# Nanobody variants against a 3-hydroxyacyl-CoA dehydrogenase

A glutamate on a helix, with a lysine beside it, marked the site that this nanobody series addressed on a 3-hydroxyacyl-CoA dehydrogenase from Bacilli. All structures and outcomes described here were predicted by a model, and none was checked by experiment.

Target sequence: MDKQWVILKDHVQDEWLDYNGHMNDAEYARVFSWAGFNWMKEVGFNDAFRRKHQYTIFTLESHICYLAEMKPNEAFEVSLQVLDYDKKRVHFFFQLFGSNGKRAATCEQILMGMDQKQRRPAPFPHELFEKIKHLAEQQAGLPRPKEVGQTIGIRRKDKQKDH

Starting nanobody: EVQLVESGGGLVQPGGSLRLSCAASGFDFSYHHMSWVRQAPGKGLEWVATIGFIYGTTDYVDSVKGRFTISRDNAKKSLYLQMNSLRAEDTAVYYCAKVQYGTPGGEFDYRGQGTLVTVSS

Folding the sequences together gives this model.
Amino acid sequence: MDKQWVILKDHVQDEWLDYNGHMNDAEYARVFSWAGFNWMKEVGFNDAFRRKHQYTIFTLESHICYLAEMKPNEAFEVSLQVLDYDKKRVHFFFQLFGSNGKRAATCEQILMGMDQKQRRPAPFPHELFEKIKHLAEQQAGLPRPKEVGQTIGIRRKDKQKDH
Amino acid sequence: EVQLVESGGGLVQPGGSLRLSCAASGFDFSYHHMSWVRQAPGKGLEWVATIGFIYGTTDYVDSVKGRFTISRDNAKKSLYLQMNSLRAEDTAVYYCAKVQYGTPGGEFDYRGQGTLVTVSS
């Protein structure tokens, strides 16, 4: 993954299993949330930074595609790709890879920077914006995964009228 | 299993220096944020420093800024704390810690047994 960031690497914990002995769907969402926190730590978005800038980041949208089951103790990686950004928003795409290169899930997110004092959207502080910009530039040649921008729905062929 | 083994503690005079080491195994060290935390006699755990794994971003508790330097060697799966200009209030058991997911960097999933640092005249 030359240009993709592997932002989280671990293995499926016993505590994450459902009654079928596979990773519970809620735990996929938790793993993606942890991947986001790892990114925040790496870019210096810590308690001191938040206090100094009176600033935070909210997730506005999250869309998960579940592609394959994950087994007990299965090793996994989560990659991070920046799809787009502006002064106050970043569009992330995460991919969960299991054993043998299996893509087990994806998570597409919009995050919004927030002024904590006024509780409204605000531009990213300069240090944070430059880190987002730099990552996006490093990743500019990466293809967009097919799940990017998908909507929830049942796909049907040749539906022209009531059946 | 996760194992963290600290070393390098000892008795040192105020103004002196020590270098702590931590050997890590049982997890992918290169993909985890790592911390030093400490526990002074009769007190709770205090977060000291954290280092990231992508940019190597460091963060420190205010009381050690400018005196302590956290570093890592991913090839050796090792974490370090260089402690300079030591003060009596730095006396504590120092723990190497694997940072807990979903936290700013002061909480942890696992820690080692610790290494004692005593700063005394």
């Amino acid at each position: 993954m030359d240009k993709q960031w592997v932002i989280l690497k671990d293995h499926v914990q016993d505590e994450w299993l459902d009654y079928n002995g596979h990773m519970n769907d809620a735990e996929y969402a938790r793993v993606f949330s942890w991947a986001g926190f790892n990114w925040m730590k790496e870019v210096g978005f810590n308690d001191a930074f938040r206090r100094k800038h009176q600033y935070t980041i909210f997730t506005l949208e999250s869309h998960i595609c579940y592609l394959a089951e994950m087994k007990p103790n299965e090793a996994f990686e989560v990659s991070l790709q920046v799809l787009d950004y502006d002064k106050k928003r970043v569009h992330f795409f995460f991919q969960l890879f299991g054993s043998n290169g299996k893509r087990a899930a994806t998570c597409e997110q919009i995050l919004m920077g927030m002024d904590q004092k006024q509780r409204r959207p605000a531009p990213f502080p300069h240090e944070l914006f430059e880190k987002i910009k730099h990552l996006a530039e490093q990743q500019a040649g990466l293809p967009r995964p097919k799940e990017v921008g998908q909507t929830i729905g049942i796909r049907r062929k040749d539906k022209q009228k009531d059946h | 299993e996760v194992q963290l083994v600290e070393s390098g503690g000892g008795l040192v005079q105020p103004g002196g220096s020590l270098r702590l080491s931590c050997a890590a195994s049982g997890f992918d060290f290169s993909y985890h944020h790592m911390s030093w935390v400490r526990q002074a006699p009769g007190k709770g755990l205090e977060w000291v420093a954290t280092i990231g794994f992508i940019y190597g971003t460091t963060d420190y508790v205010d009381s050690v800024k400018g005196r302590f330097t956290i570093s890592r060697d991913n090839a050796k799966k090792s974490l370090y704390l260089q402690m300079n200009s030591l003060r009596a209030e730095d006396t504590a058991v120092y723990y190497c810690a694997k940072v807990q997911y979903g936290t700013p960097g002061g909480e942890f999933d696992y820690r080692g047994q610790g290494t004692l640092v005593t700063v005394s005249s």

Numbering runs sequentially along each chain and follows no antibody scheme. The glutamate was target E42, which in the starting model met the binder's H33 in CDR1 and F53, I54, Y55 and T57 in CDR2. Its neighbour K41 was hydrogen-bonded to the CDR3 backbone. Binder D28, Y31 and Y101 lay along a nearby stretch of the target, mostly strand, from V6 to D10.

Round 1. The replacement Y55V in CDR2 was predicted to boost binding. The tyrosine had rested against target E42 and bonded to it through its backbone. Valine kept both contacts and also touched target W5, while the backbones of binder G56 and T57 gained hydrogen bonds to E42. The smaller side chain may have let this version of the loop settle more closely around the glutamate. The variant became the working design.

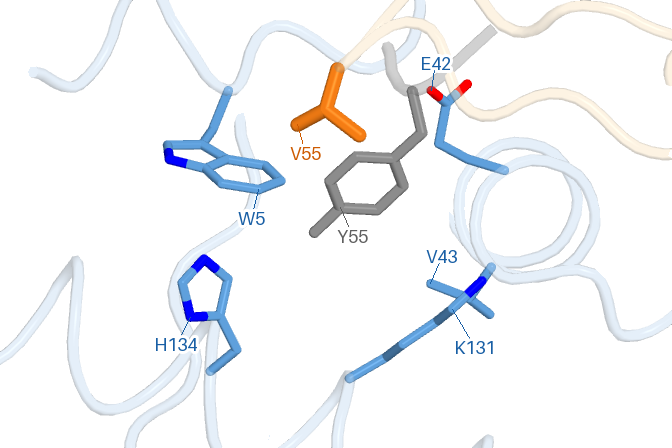
Y55V is shown with target W5, E42 and V43, the old side chain in gray, the new one in orange and target residues in blue. In every panel, a dashed line is a polar contact in that particular model; the text counts only contacts that most of the models share.

Round 2. Together, V55Y, T103L and G105L were predicted to be very harmful. In the working design, V55 touched target W5 and E42, the T103 backbone bonded to target K41, and G105 only grazed target N46 and D47. The variant could not be placed reliably on the target, so there were no new contacts to show which replacement was responsible.

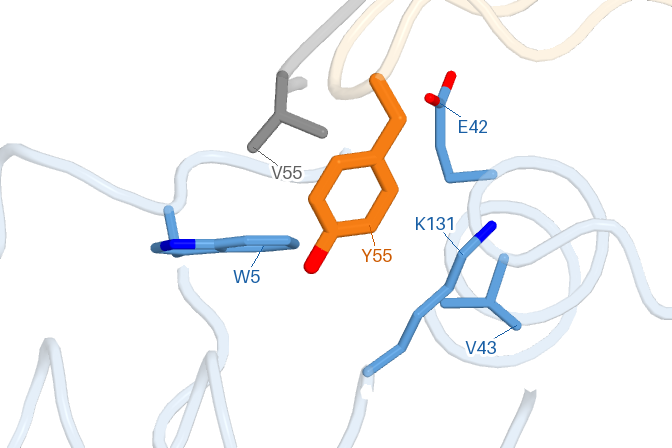
V55Y is shown with target W5, E42, V43 and K131.

Round 3. G52R, V55N and T103K, made at once, were predicted to diminish binding greatly. Binder G52 had lain just within reach of target E42, V55 against W5 and E42, and T103 beside K41. No dependable complex emerged. Arginine may have been too large for the glycine's place, or the new lysine repelled by K41, but neither was tested separately.

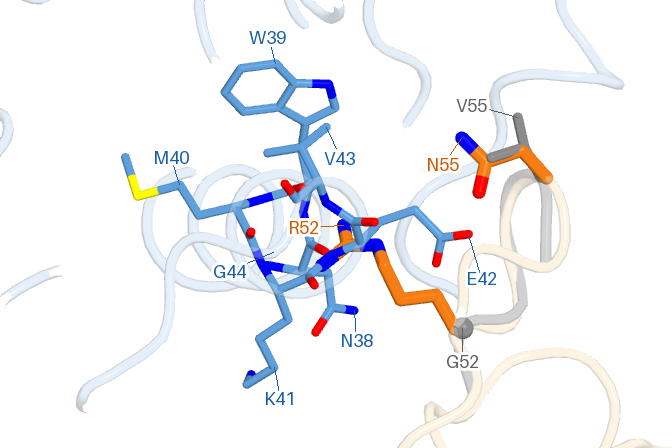
V55N and G52R are laid onto the earlier design's pose, beside target N38 through G44.

Round 4. On its own, H33E in CDR1 was predicted to do great harm. The histidine had leaned on target N38 and K41 and hydrogen-bonded to both the side chain and the backbone of E42. With glutamate there, the model found no convincing arrangement. A likely reason was that a possible hydrogen-bond donor had given way to a negative charge facing E42.

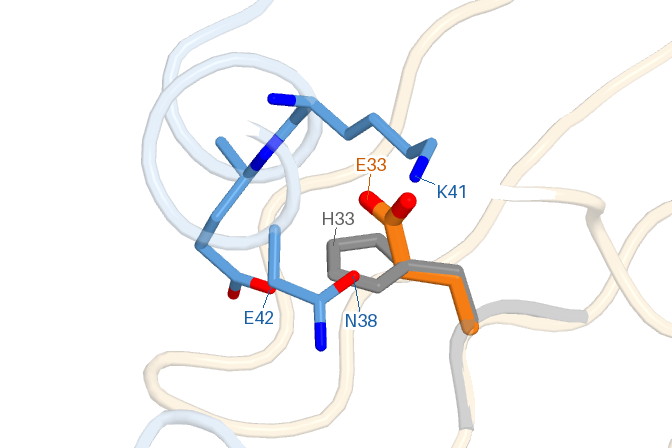
H33E is laid onto the earlier design's pose, with target N38, K41 and E42.

Round 5. The combination of Y31A, F53N and Y101W was predicted to diminish binding severely. Each CDR had offered a ring to the target: Y31 against V6 and K9, F53 against I7 and N38, and Y101 against L8 and W34, with hydrogen bonds to D10 and K41. The variant's position was uncertain. Removing two rings and enlarging the third probably disturbed the fit along the strand, though the share of each was unknown.

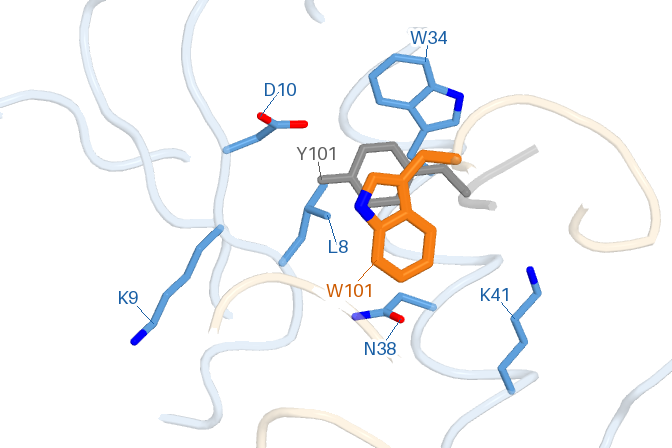
Y101W is shown with target L8, K9, D10, W34, N38 and K41.

Round 6. F53L in CDR2 was predicted to be very harmful. The phenylalanine had covered target I7 and N38 while its backbone bonded to E42, and the leucine variant had no trustworthy placement. Since leucine is also nonpolar, the position seemed to need the size or flat face of the ring as well.

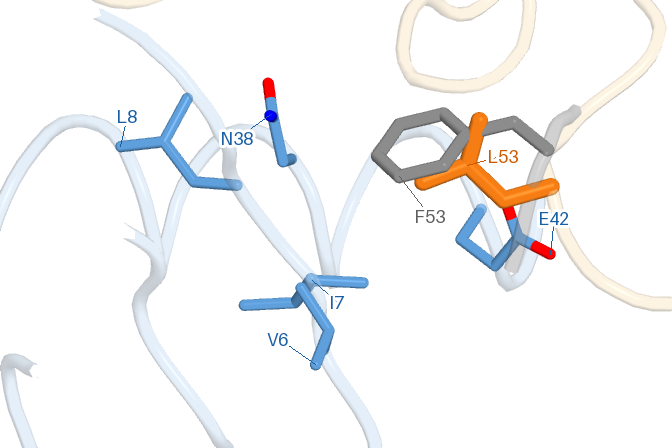
F53L is shown with target V6, I7, L8, N38 and E42.

Round 7. The CDR3 replacement P104F was predicted to boost binding greatly. Proline had touched target F37 and M40, whereas phenylalanine lay among F37, K41, F45, N46, D47 and R50. The ring probably filled a patch formed by aromatic residues and the carbon portions of polar side chains, which proline was too compact to cover. Binder I54 also gained contact with target N38 and W39. Hydrogen bonds from binder D59 to N46, from the T57 backbone to E42 and from the Q100 backbone to K41 were lost, apparently at an affordable cost. F104 joined V55 in the working design.

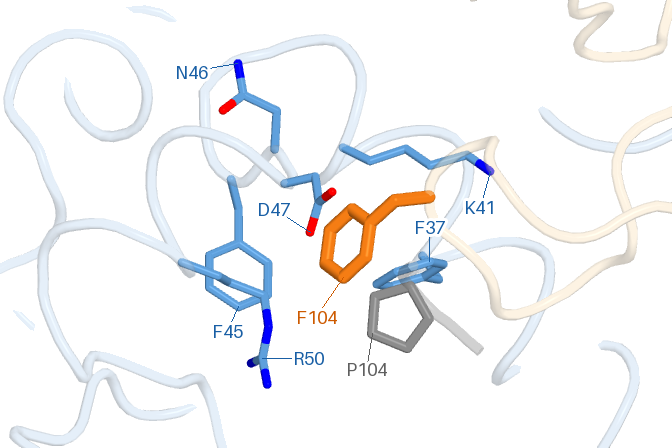
P104F is shown with the old binder laid onto the new pose, among target F37, K41, F45, N46, D47 and R50.

Round 8. For H33E, V55F and F104M together, the prediction was sharply diminished binding. E33 formed a salt bridge with target K41 but lost the histidine's contacts with N38 and E42. F55 lay against target W5, E42 and V43, and M104 covered part of the phenylalanine's patch, missing F45 and R50. Round 4 made E33 a suspect, but the loss could not be divided among the three.

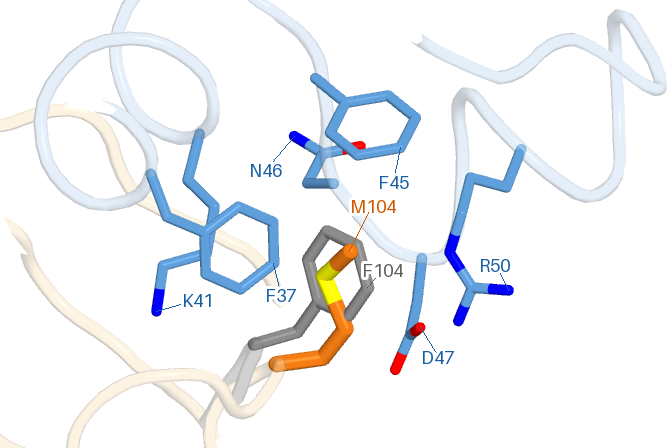
F104M is shown with target F37, K41, F45, N46, D47 and R50.

Round 9. F53V was predicted to be very harmful. Valine kept the backbone hydrogen bond to target E42 and touched that residue, but it no longer reached I7. The neighbouring binder I54 also came away from target N38 and W39. Taken with the leucine result, this suggested that smaller aliphatic side chains could not stand in for a ring between the target's strand and helix.

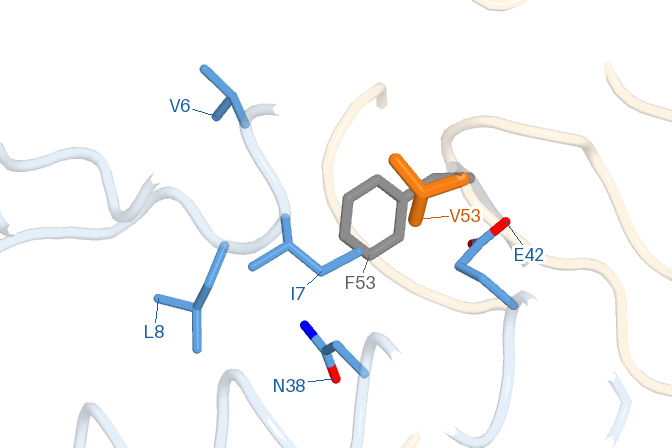
F53V is shown with target V6, I7, L8, N38 and E42.

Round 10. T57S, which removed a methyl group in CDR2, was predicted to diminish binding. Like threonine, serine touched target E42 and bonded to its backbone, so the local contacts did not explain the result. Elsewhere, binder I54 lost target N38 and W39, while binder D59 regained its bond to N46. The branched threonine may have helped to hold the loop in shape.

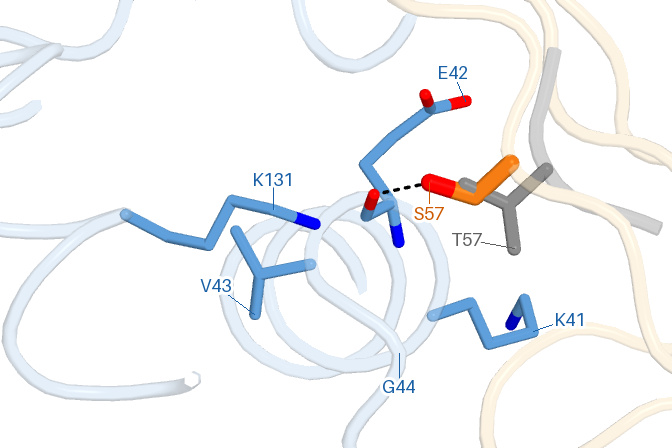
T57S is shown with target K41, E42, V43 and G44.

Round 11. Removing a hydroxyl in CDR3 with Y101F was predicted to be harmful. The ring still sat against target L8, D10 and W34, but the hydrogen bond to D10 was gone. Binder I54 and D59 changed contacts as in round 10. A tyrosine hydroxyl is a good donor to a carboxylate, and losing that pairing was the simplest explanation.

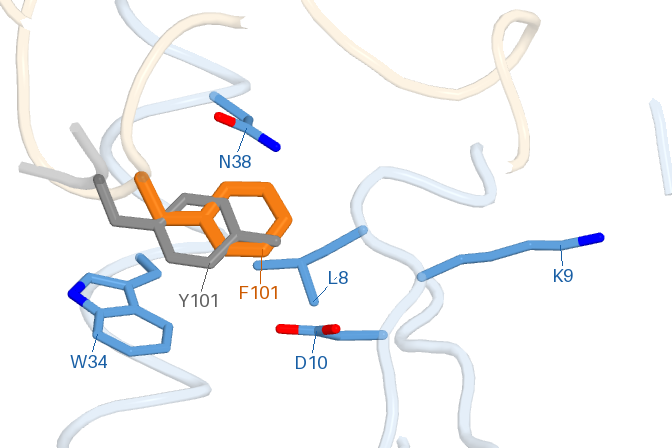
Y101F is shown with target L8, K9, D10, W34 and N38.

Round 12. With T57D, binding was predicted to diminish greatly. Threonine had rested on target E42 and hydrogen-bonded to its backbone, whereas the aspartate variant could not be positioned with any certainty. Ionized aspartate cannot donate a side-chain hydrogen bond, and its charge probably repelled E42. That would explain why it cost more than serine, which kept the hydroxyl.

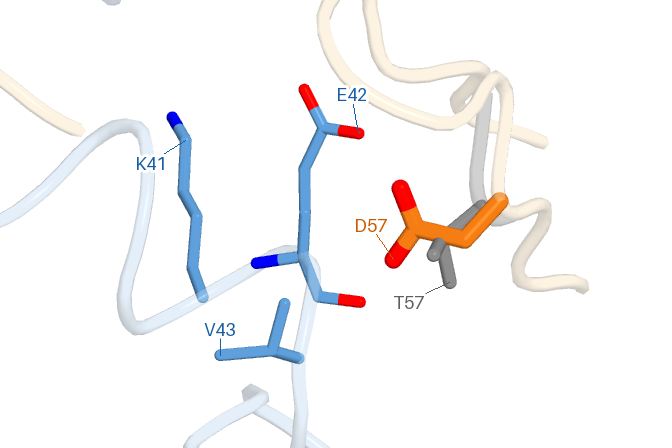
T57D is laid onto the earlier design's pose, with target K41, E42 and V43.

Round 13. V55Y, G56N and T103S were jointly predicted to be helpful. By this stage V55 offered only a backbone bond to target E42. Tyrosine kept it, added a hydrogen bond to target W39, and lay against W39 and V43. N56 and S103 preserved their predecessors' backbone bonds to E42 and K41, and binder T57 bonded more extensively to E42. Tyrosine had lacked the W39 and V43 contacts in the starting design, so its value probably depended on its surroundings, although no single replacement could be credited. All three entered the working design.

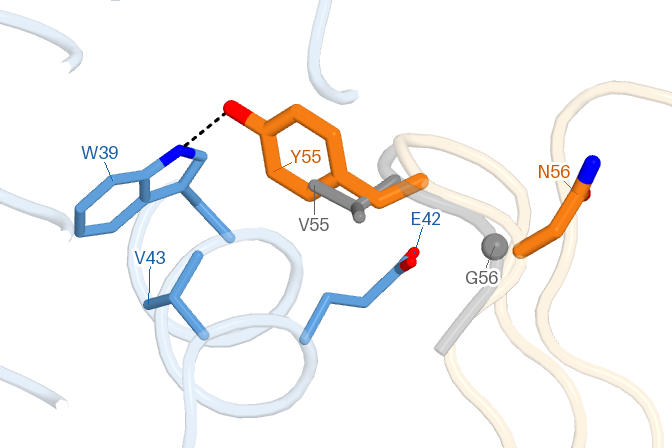
V55Y and G56N are shown with target W39, E42 and V43.

Round 14. S103Y in CDR3 was predicted to be harmless, leaving binding about the same. Serine and tyrosine each bonded to target K41 through the backbone, and the ring added no contact. An interaction made by the main chain would plausibly survive such a change in size. The working design kept S103.

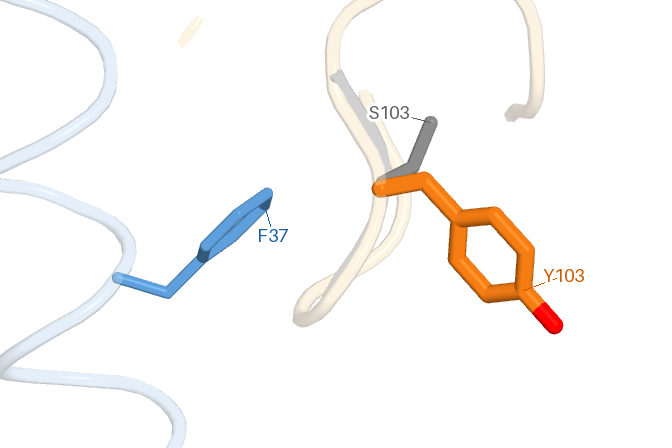
S103Y is shown with target F37.

Round 15. The replacement H33Y was predicted to diminish binding greatly. Tyrosine retained the histidine's contacts with target N38, K41 and E42 and even added hydrogen bonds to the backbones of N38 and E42. However, binder D28 lost its salt bridge with target K9, and I54 left N38 and W39. Binder I54 and Y55 now touched target W5, and D59 bonded to N46. The larger ring may have shifted the whole binder, gaining local bonds at the expense of the wider fit.

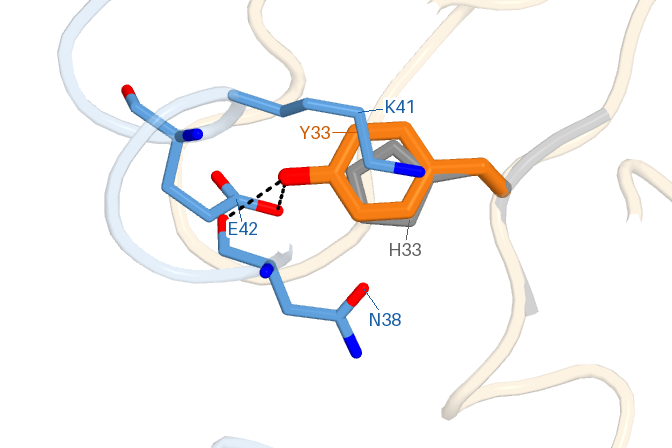
H33Y is shown with target N38, K41 and E42.

Round 16. Made alone, F104M was predicted to be harmful. Methionine stayed against target F45, N46 and D47 but gave up F37, K41 and R50. As in round 8, the slender, flexible chain covered only part of the patch, which suggested that a broad ring suited it better. The working design kept F104.

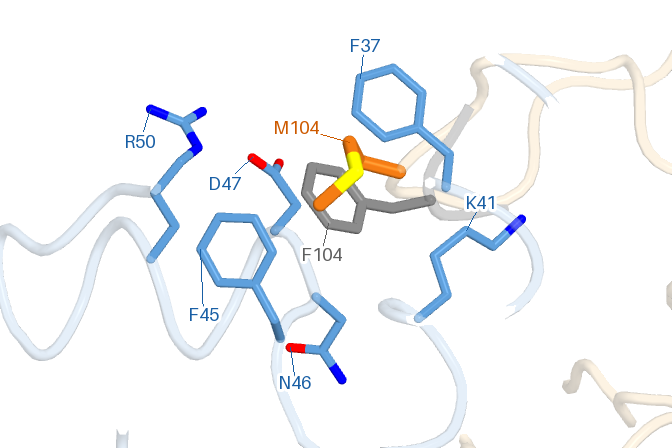
F104M is shown with target F37, K41, F45, N46, D47 and R50.

The best design overall came from round 13 and was predicted to bind far better than the start. It differed from the starting nanobody by G56N, T103S and P104F, position 55 having returned to tyrosine.

Final nanobody: EVQLVESGGGLVQPGGSLRLSCAASGFDFSYHHMSWVRQAPGKGLEWVATIGFIYNTTDYVDSVKGRFTISRDNAKKSLYLQMNSLRAEDTAVYYCAKVQYGSFGGEFDYRGQGTLVTVSS

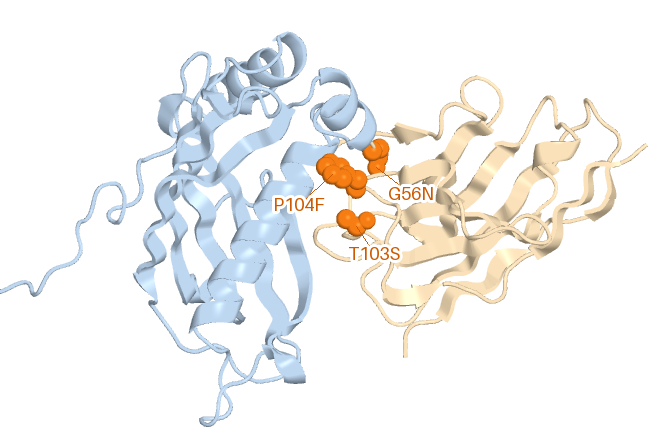
The whole final complex is shown with the target in pale blue, the binder in pale orange and the side chains that differ from the start as orange spheres.

The predictions favored a binder that surrounded target E42 with hydrogen bonds, from the CDR2 backbone at positions 53 to 57 and from the side chains of H33 and T57. Around that centre they favored aromatic rings: F53 against target I7 and N38, Y101 against L8 and W34 with its hydroxyl on D10, and F104 in the patch around F37 and F45, which gave the largest predicted gain. In the best model, binder I54 and Y55 also met target W39, while D28 and Y31 engaged K9. The preference at 55 seemed to depend on context, and 103 accepted either serine or tyrosine. The predictions argued against acidic side chains at 33 or 57, tyrosine at 33, smaller aliphatic side chains at 53 or 104, and removal of the T57 methyl or the Y101 hydroxyl.